Client: A tyrosine sits just before a phenylalanine at a largely helical site on my target, a PUL domain-containing protein from Entamoeba.

The target is: MNSVLLKTSNFVSGYGTRDAFFRTIQCAAKLVALLTSQDNVTKKKVLMRIVTLLGTSRKYFAIGNVLKEMNNFKITLDSSYENPEFFLKILKSGGMLGFFAMDNLNAITSLTNNTVIPYTSAIGNLSFLVAVLSSIGLEYIKEEQDEPLKRYIRYVKITTELIIALNGLGLVNLPEELSTLAGLVSAGLCCIESLQ

My starting 83-residue minibinder is: MLEQLIEETDKQANEGIDDDEEKKAMLIVAYFAVQHMLDGEERINEMSGGADPEKFEKLKKKAEERMEEYAEKVEKLEEKAAQ

The two are predicted to dock like this:
Amino acid sequence: MNSVLLKTSNFVSGYGTRDAFFRTIQCAAKLVALLTSQDNVTKKKVLMRIVTLLGTSRKYFAIGNVLKEMNNFKITLDSSYENPEFFLKILKSGGMLGFFAMDNLNAITSLTNNTVIPYTSAIGNLSFLVAVLSSIGLEYIKEEQDEPLKRYIRYVKITTELIIALNGLGLVNLPEELSTLAGLVSAGLCCIESLQ
Amino acid sequence: MLEQLIEETDKQANEGIDDDEEKKAMLIVAYFAVQHMLDGEERINEMSGGADPEKFEKLKKKAEERMEEYAEKVEKLEEKAAQ
Repeated sequence: MNSVLLKTSNFVSGYGTRDAFFRTIQCAAKLVALLTSQDNVTKKKVLMRIVTLLGTSRKYFAIGNVLKEMNNFKITLDSSYENPEFFLKILKSGGMLGFFAMDNLNAITSLTNNTVIPYTSAIGNLSFLVAVLSSIGLEYIKEEQDEPLKRYIRYVKITTELIIALNGLGLVNLPEELSTLAGLVSAGLCCIESLQ
Repeated sequence: MLEQLIEETDKQANEGIDDDEEKKAMLIVAYFAVQHMLDGEERINEMSGGADPEKFEKLKKKAEERMEEYAEKVEKLEEKAAQ
């Protein structure tokens, strides 16, 4: 029934902006902690507590994002887009659905049973990579309509998401500082886009 | 589960922090972390169609009381810093 999905989607949209802000703060705190001297134990301790508190709250909040992506996928299926745009949009939406399904499964099992199912991270990261590659394909075939600044922001965001996806699959091996920086940039750009 | 996470948040926010500005920062983060967790609980309650309204209201009340405690502590620390 579309009304339940619509109600849930509307409920999440405002909270989604808040979650992107929390992710930005979380990544920033982690990056500063990584760059702080080992001698400043108290500062590193406070920063990592902030990372943990925000991480825990975000995991608890994130339960249910699958329903949002199911609705997005249904909207795409019902659209009148032509190929190859339709195909790419289906892959993008399907990839995001797979990513959130694995993320929610992992969150539930982590919070309730303190266990990690071995393949959820790999399947989730692969699904995310599919979504990012599909986004790149959509960008290639799309006539540019945005002003240069918005276009630049979108390109940087997609690039950081690609780097994150490749690192998550082990296809690249980034130092923790760089992977955290990529997360910070991605989250910050999500916040900036949500304000527009 | 929310009760357990609220108690862990409180432990993290208050334990072993002597510096007033660090304590203020931690309390502000704790306030928003509890708020975000409560918003998650509200989403779960809506998805279940209000299966256990008494449990939800008890959890909500506890979360809101903890948020008020954090807000009051932050306000006191800001007053102290102004003097």

Consultant: Those are target Y60 and F61, on a surface covered by the binder's first two helices. Every structure and effect here is computed by comparing predicted interfaces, not measured. Each design is judged against the reference, meaning the best so far, initially your starting sequence.

Client: How does R43Y stack up against the reference?

Consultant: Behind it, in the prediction. Binder R43, on helix 2, lies against target F61 and hydrogen-bonds to its backbone. Tyrosine gives up both contacts for target G64 and L67, apparently a poor exchange.

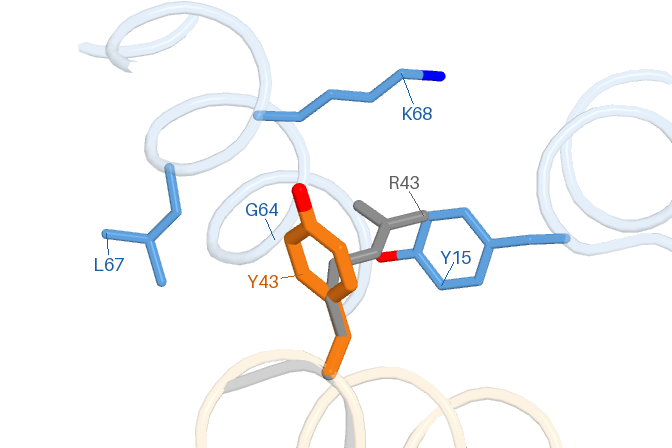
R43Y, with the old binder laid onto the new pose: old side chain gray, new one orange, and target Y15, G64, L67 and K68 blue. These views use one predicted model apiece and draw its polar contacts as dashes; the text counts only contacts that most of the models share.

Client: With R43E, is binding tightened or loosened?

Consultant: Loosened, as modelled. Glutamate touches and hydrogen-bonds to target Y15, and binder I17 picks up target R49. Again this position loses target F61, which may outweigh those gains.

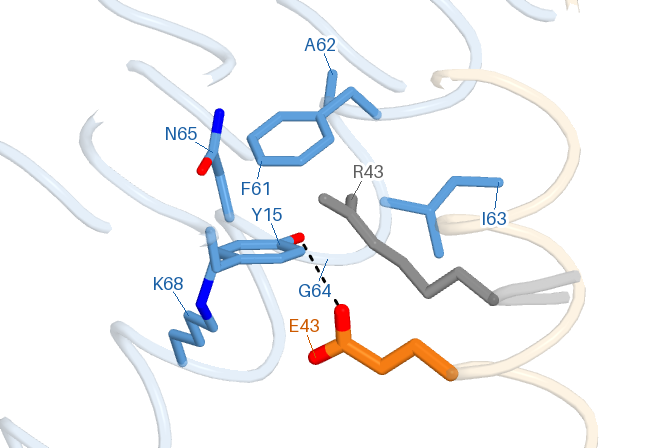
R43E beside target Y15, F61 and N65.

Client: Any binding penalty from H36K?

Consultant: Yes, a large predicted one. Binder H36, on helix 2, nestles among target R18, F22, S57, R58 and F61 and hydrogen-bonds to D19. The lysine design cannot be placed reliably, so I can only infer that a flexible, positive chain replaces a flat ring poorly between aromatics and arginines.

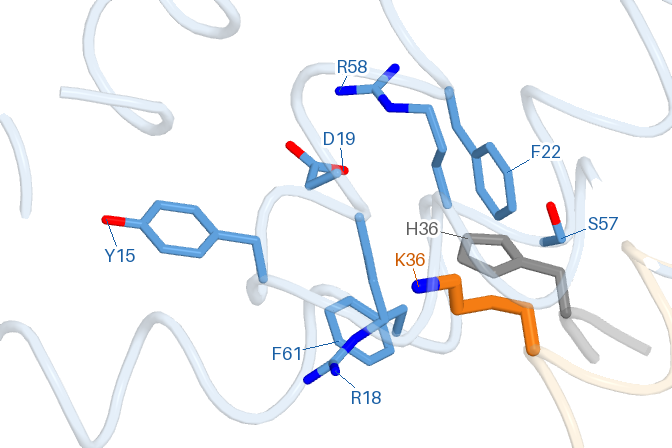
H36K among target R18, D19, F22, R58 and F61.

Client: Does M26R+E46Q weaken or strengthen the association?

Consultant: It is predicted to weaken it greatly. On helix 2, binder M26 rests on target V46, R49 and I50, while binder E46 has no lasting partner. No trustworthy pose emerges. Arginine plausibly suits that greasy patch with its positive neighbour badly, but neither mutation can be blamed alone.

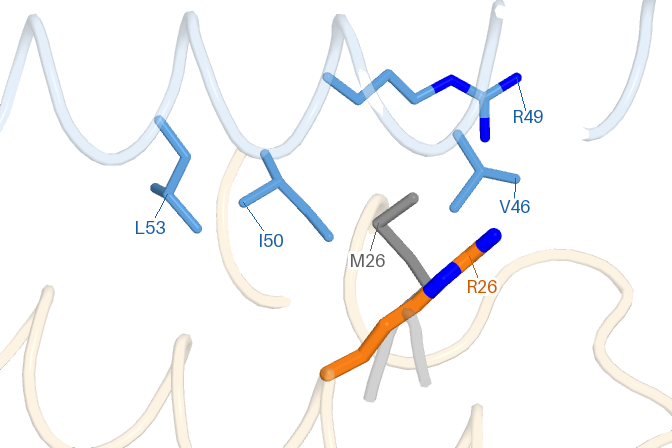
M26R near target V46, R49, I50 and L53.

Client: How does E22D+V74I fare?

Consultant: Better, by prediction, so it becomes the reference. On helix 2, binder E22 only grazes target T42 and V46, whereas the shorter aspartate settles against V46. On helix 3, the larger isoleucine reaches the target's L5, where valine has no regular contact. Either or both could contribute.

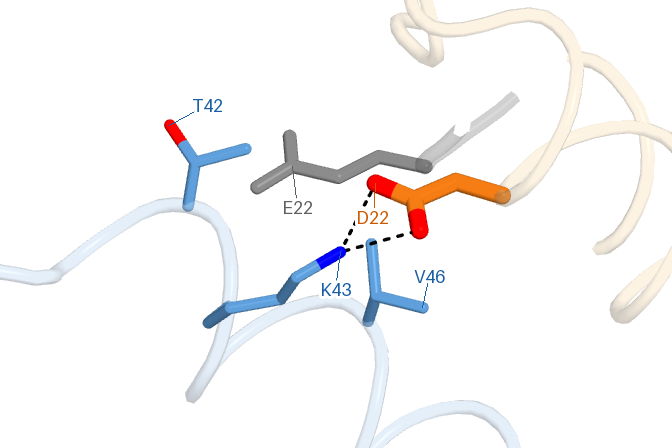
E22D beside target T42, K43 and V46.

Client: Tell me whether Q12M leaves binding better or worse.

Consultant: Better, as computed, and it carries forward. This helix 1 position keeps its backbone hydrogen bond to target R49 and its contact with L53, and adds T52. Methionine's nonpolar chain probably covers that surface better than an amide. Elsewhere, binder I44 gains target I63, while binder R43 stops leaning on target F61.

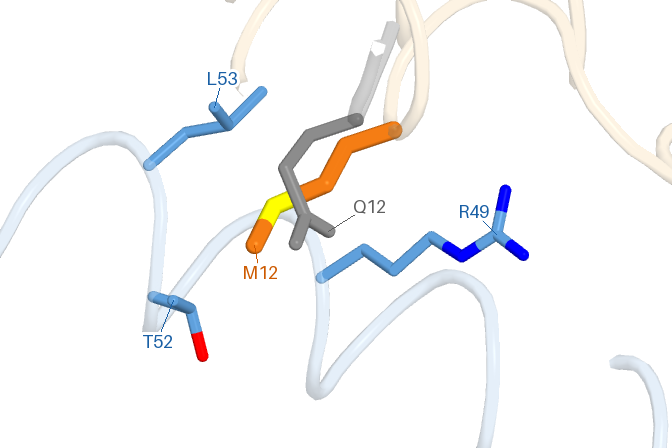
Q12M with target R49, T52 and L53.

Client: Where does E41V stand against the reference?

Consultant: Far behind in predicted binding. Binder E41, on helix 2, hydrogen-bonds to target Y60, which valine's side chain cannot do. Binder M37 and I44 lose that tyrosine too, suggesting that the bond holds the ring where they can reach it.

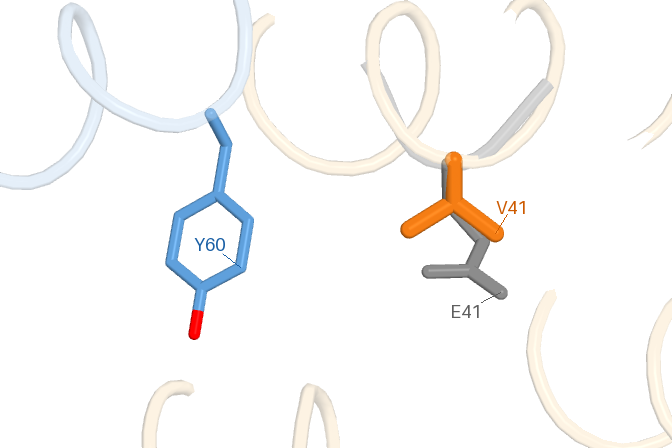
E41V and target Y60.

Client: Does R43M tighten or loosen binding?

Consultant: Seemingly neither, in the model, so arginine stays. Methionine loses the hydrogen bonds to target F61 and N65 but lies against Y15, F61 and G64. Other contacts shift both ways: binder E42 gains target Y15, for example, and binder H36 loses target R18. Staying on F61 may distinguish methionine from tyrosine and glutamate.

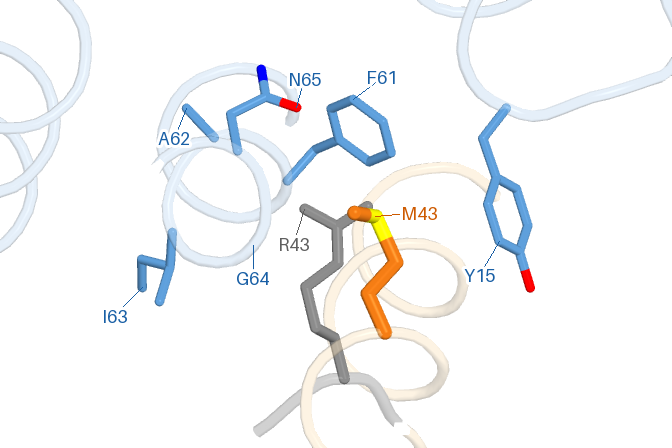
R43M near target Y15, F61, G64 and N65.

Client: Is there a penalty for M37L?

Consultant: None; it's a predicted bonus, and joins the reference. On helix 2, both side chains touch target S57 and Y60, so the immediate partners don't explain it. Branched, less flexible leucine may seat the helices differently. Binder M12, A33 and E42 gain contacts with target R49, L53 and Y15 respectively, while binder L5, F32 and H36 lose target T56, S9 and R18.

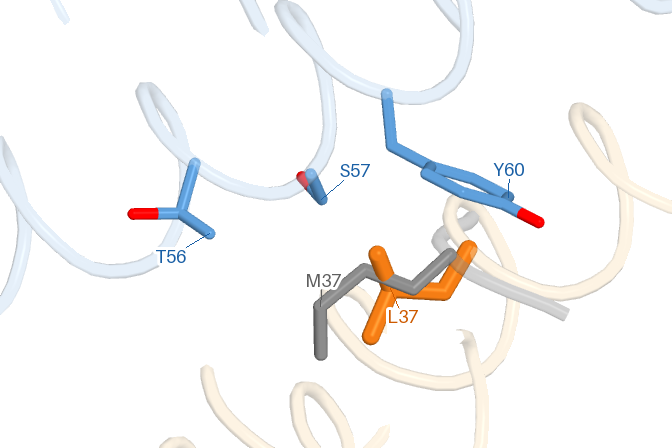
M37L beside target T56, S57 and Y60.

Client: Does E78Q strengthen the association or weaken it?

Consultant: Neither, as predicted, and it is not kept. Binder E78, on helix 3, merely brushes target M1, and glutamine finds no consistent partner. The charge seems to matter little at this fringe.

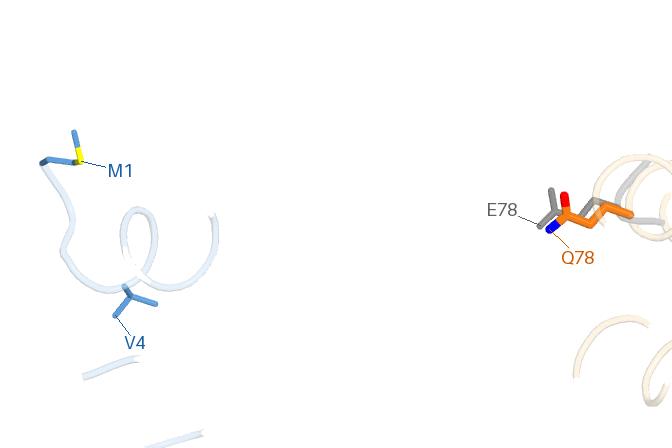
E78Q near target M1 and V4.

Client: Briefly, how does G40W fare against the reference?

Consultant: Far worse, computationally. Binder G40, on helix 2, sits just within reach of target Y60 and F61. The tryptophan design has no dependable pose, but glycine likely leaves room for those rings that a bulky indole would take away.

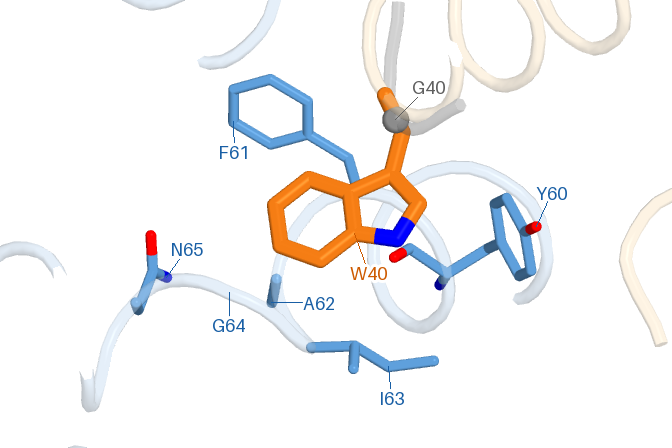
G40W laid onto the earlier design's pose, with target Y60, F61 and G64.

Client: Is binding better or worse with T9I?

Consultant: Neither; predicted binding is about equal, so threonine remains. Both branched side chains meet target L53 from helix 1. Isoleucine is greasier, but binder A33 loses its own contact with that leucine, perhaps cancelling any benefit.

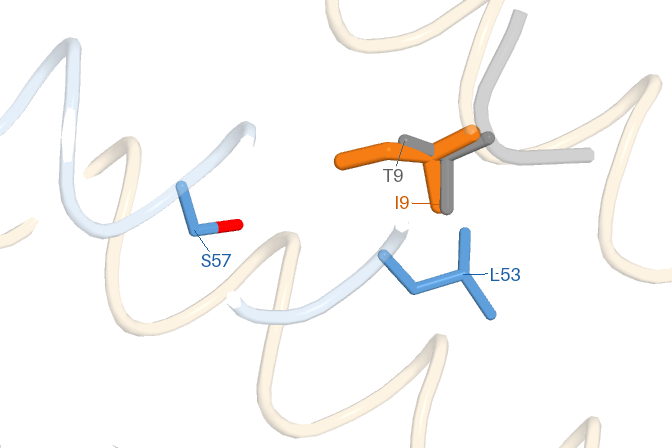
T9I with target L53 and S57.

Client: How does R43Q compare with the reference?

Consultant: Roughly level in the prediction, and it is not adopted. Glutamine keeps target Y15 and F61, including the bond to F61's backbone, drops G64, and hydrogen-bonds to K68 instead of N65. Across the four replacements, contact with F61 appears to matter more than positive charge, although the reference differs between comparisons.

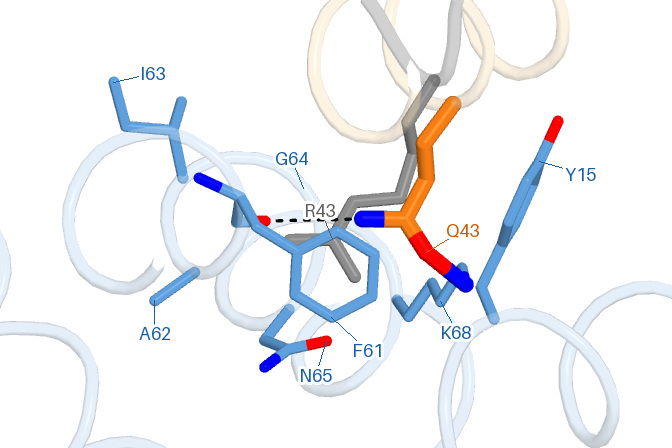
R43Q among target Y15, F61, N65 and K68.

Client: With Q35E, is binding tighter or looser?

Consultant: Neither, by the look of the model, so glutamine stays. Both residues rest against target R18 from helix 2, and the added negative charge yields no salt bridge there. Binder E78 gains a hydrogen bond to target N2, without evident benefit.

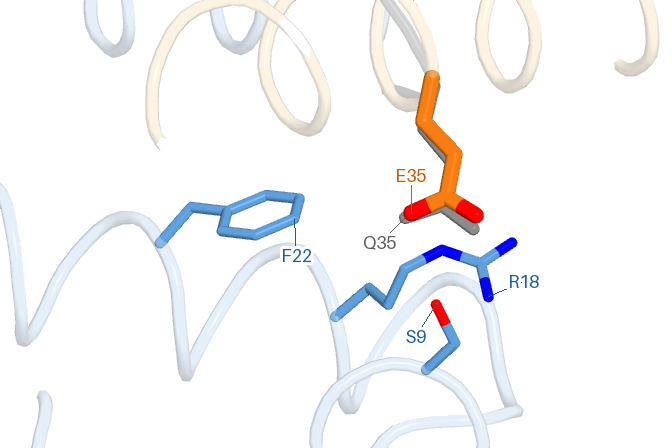
Q35E beside target S9, R18 and F22.

Client: Any cost to binding from L37N?

Consultant: Yes, a heavy one is predicted. Asparagine still touches target Y60 and now hydrogen-bonds to S57. Binder D22 gains a salt bridge to target K43, and binder H36 trades target R58 for R18, but binder E42 and M47 lose target Y15 and L67. Since methionine and leucine both do better, stripping water from an amide here probably costs more than its bond repays.

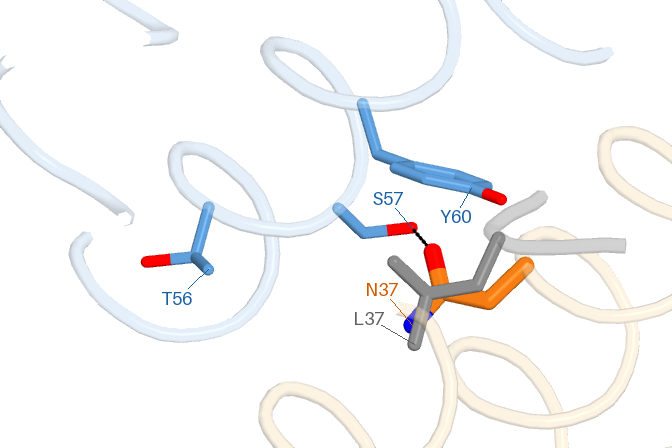
L37N with target T56, S57 and Y60.

Client: Which design comes out best overall?

Consultant: The one carrying Q12M+E22D+M37L+V74I, predicted to bind far better than the start.

Its sequence is: MLEQLIEETDKMANEGIDDDEDKKAMLIVAYFAVQHLLDGEERINEMSGGADPEKFEKLKKKAEERMEEYAEKIEKLEEKAAQ

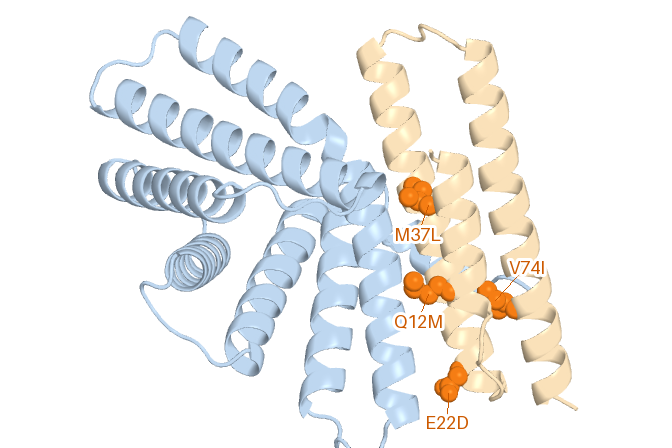
The whole final complex, target pale blue and binder pale orange, with side chains that differ from the start as orange spheres.

Client: What does this target want from a binder?

Consultant: The predictions favor a helix 2 fitted closely around target Y60 and F61. On the binder, that means histidine at 36 bonding to target D19, leucine at 37, glycine at 40, and glutamate at 41 bonding to the tyrosine. Position 43 accepts arginine, methionine or glutamine, all flexible chains that stay on target F61. Binder D39 adds a salt bridge to target R18, though no mutation tests it.

They also favor nonpolar cover for target V46, I50, T52 and L53, supplied by binder M12, M26 and V29. Binder D22 and I74 are supported only as a pair, and the swaps at binder positions 9, 35 and 78 make little difference. The choices to avoid are lysine at 36, asparagine at 37, tryptophan at 40, valine at 41, tyrosine or glutamate at 43, and the M26R+E46Q combination.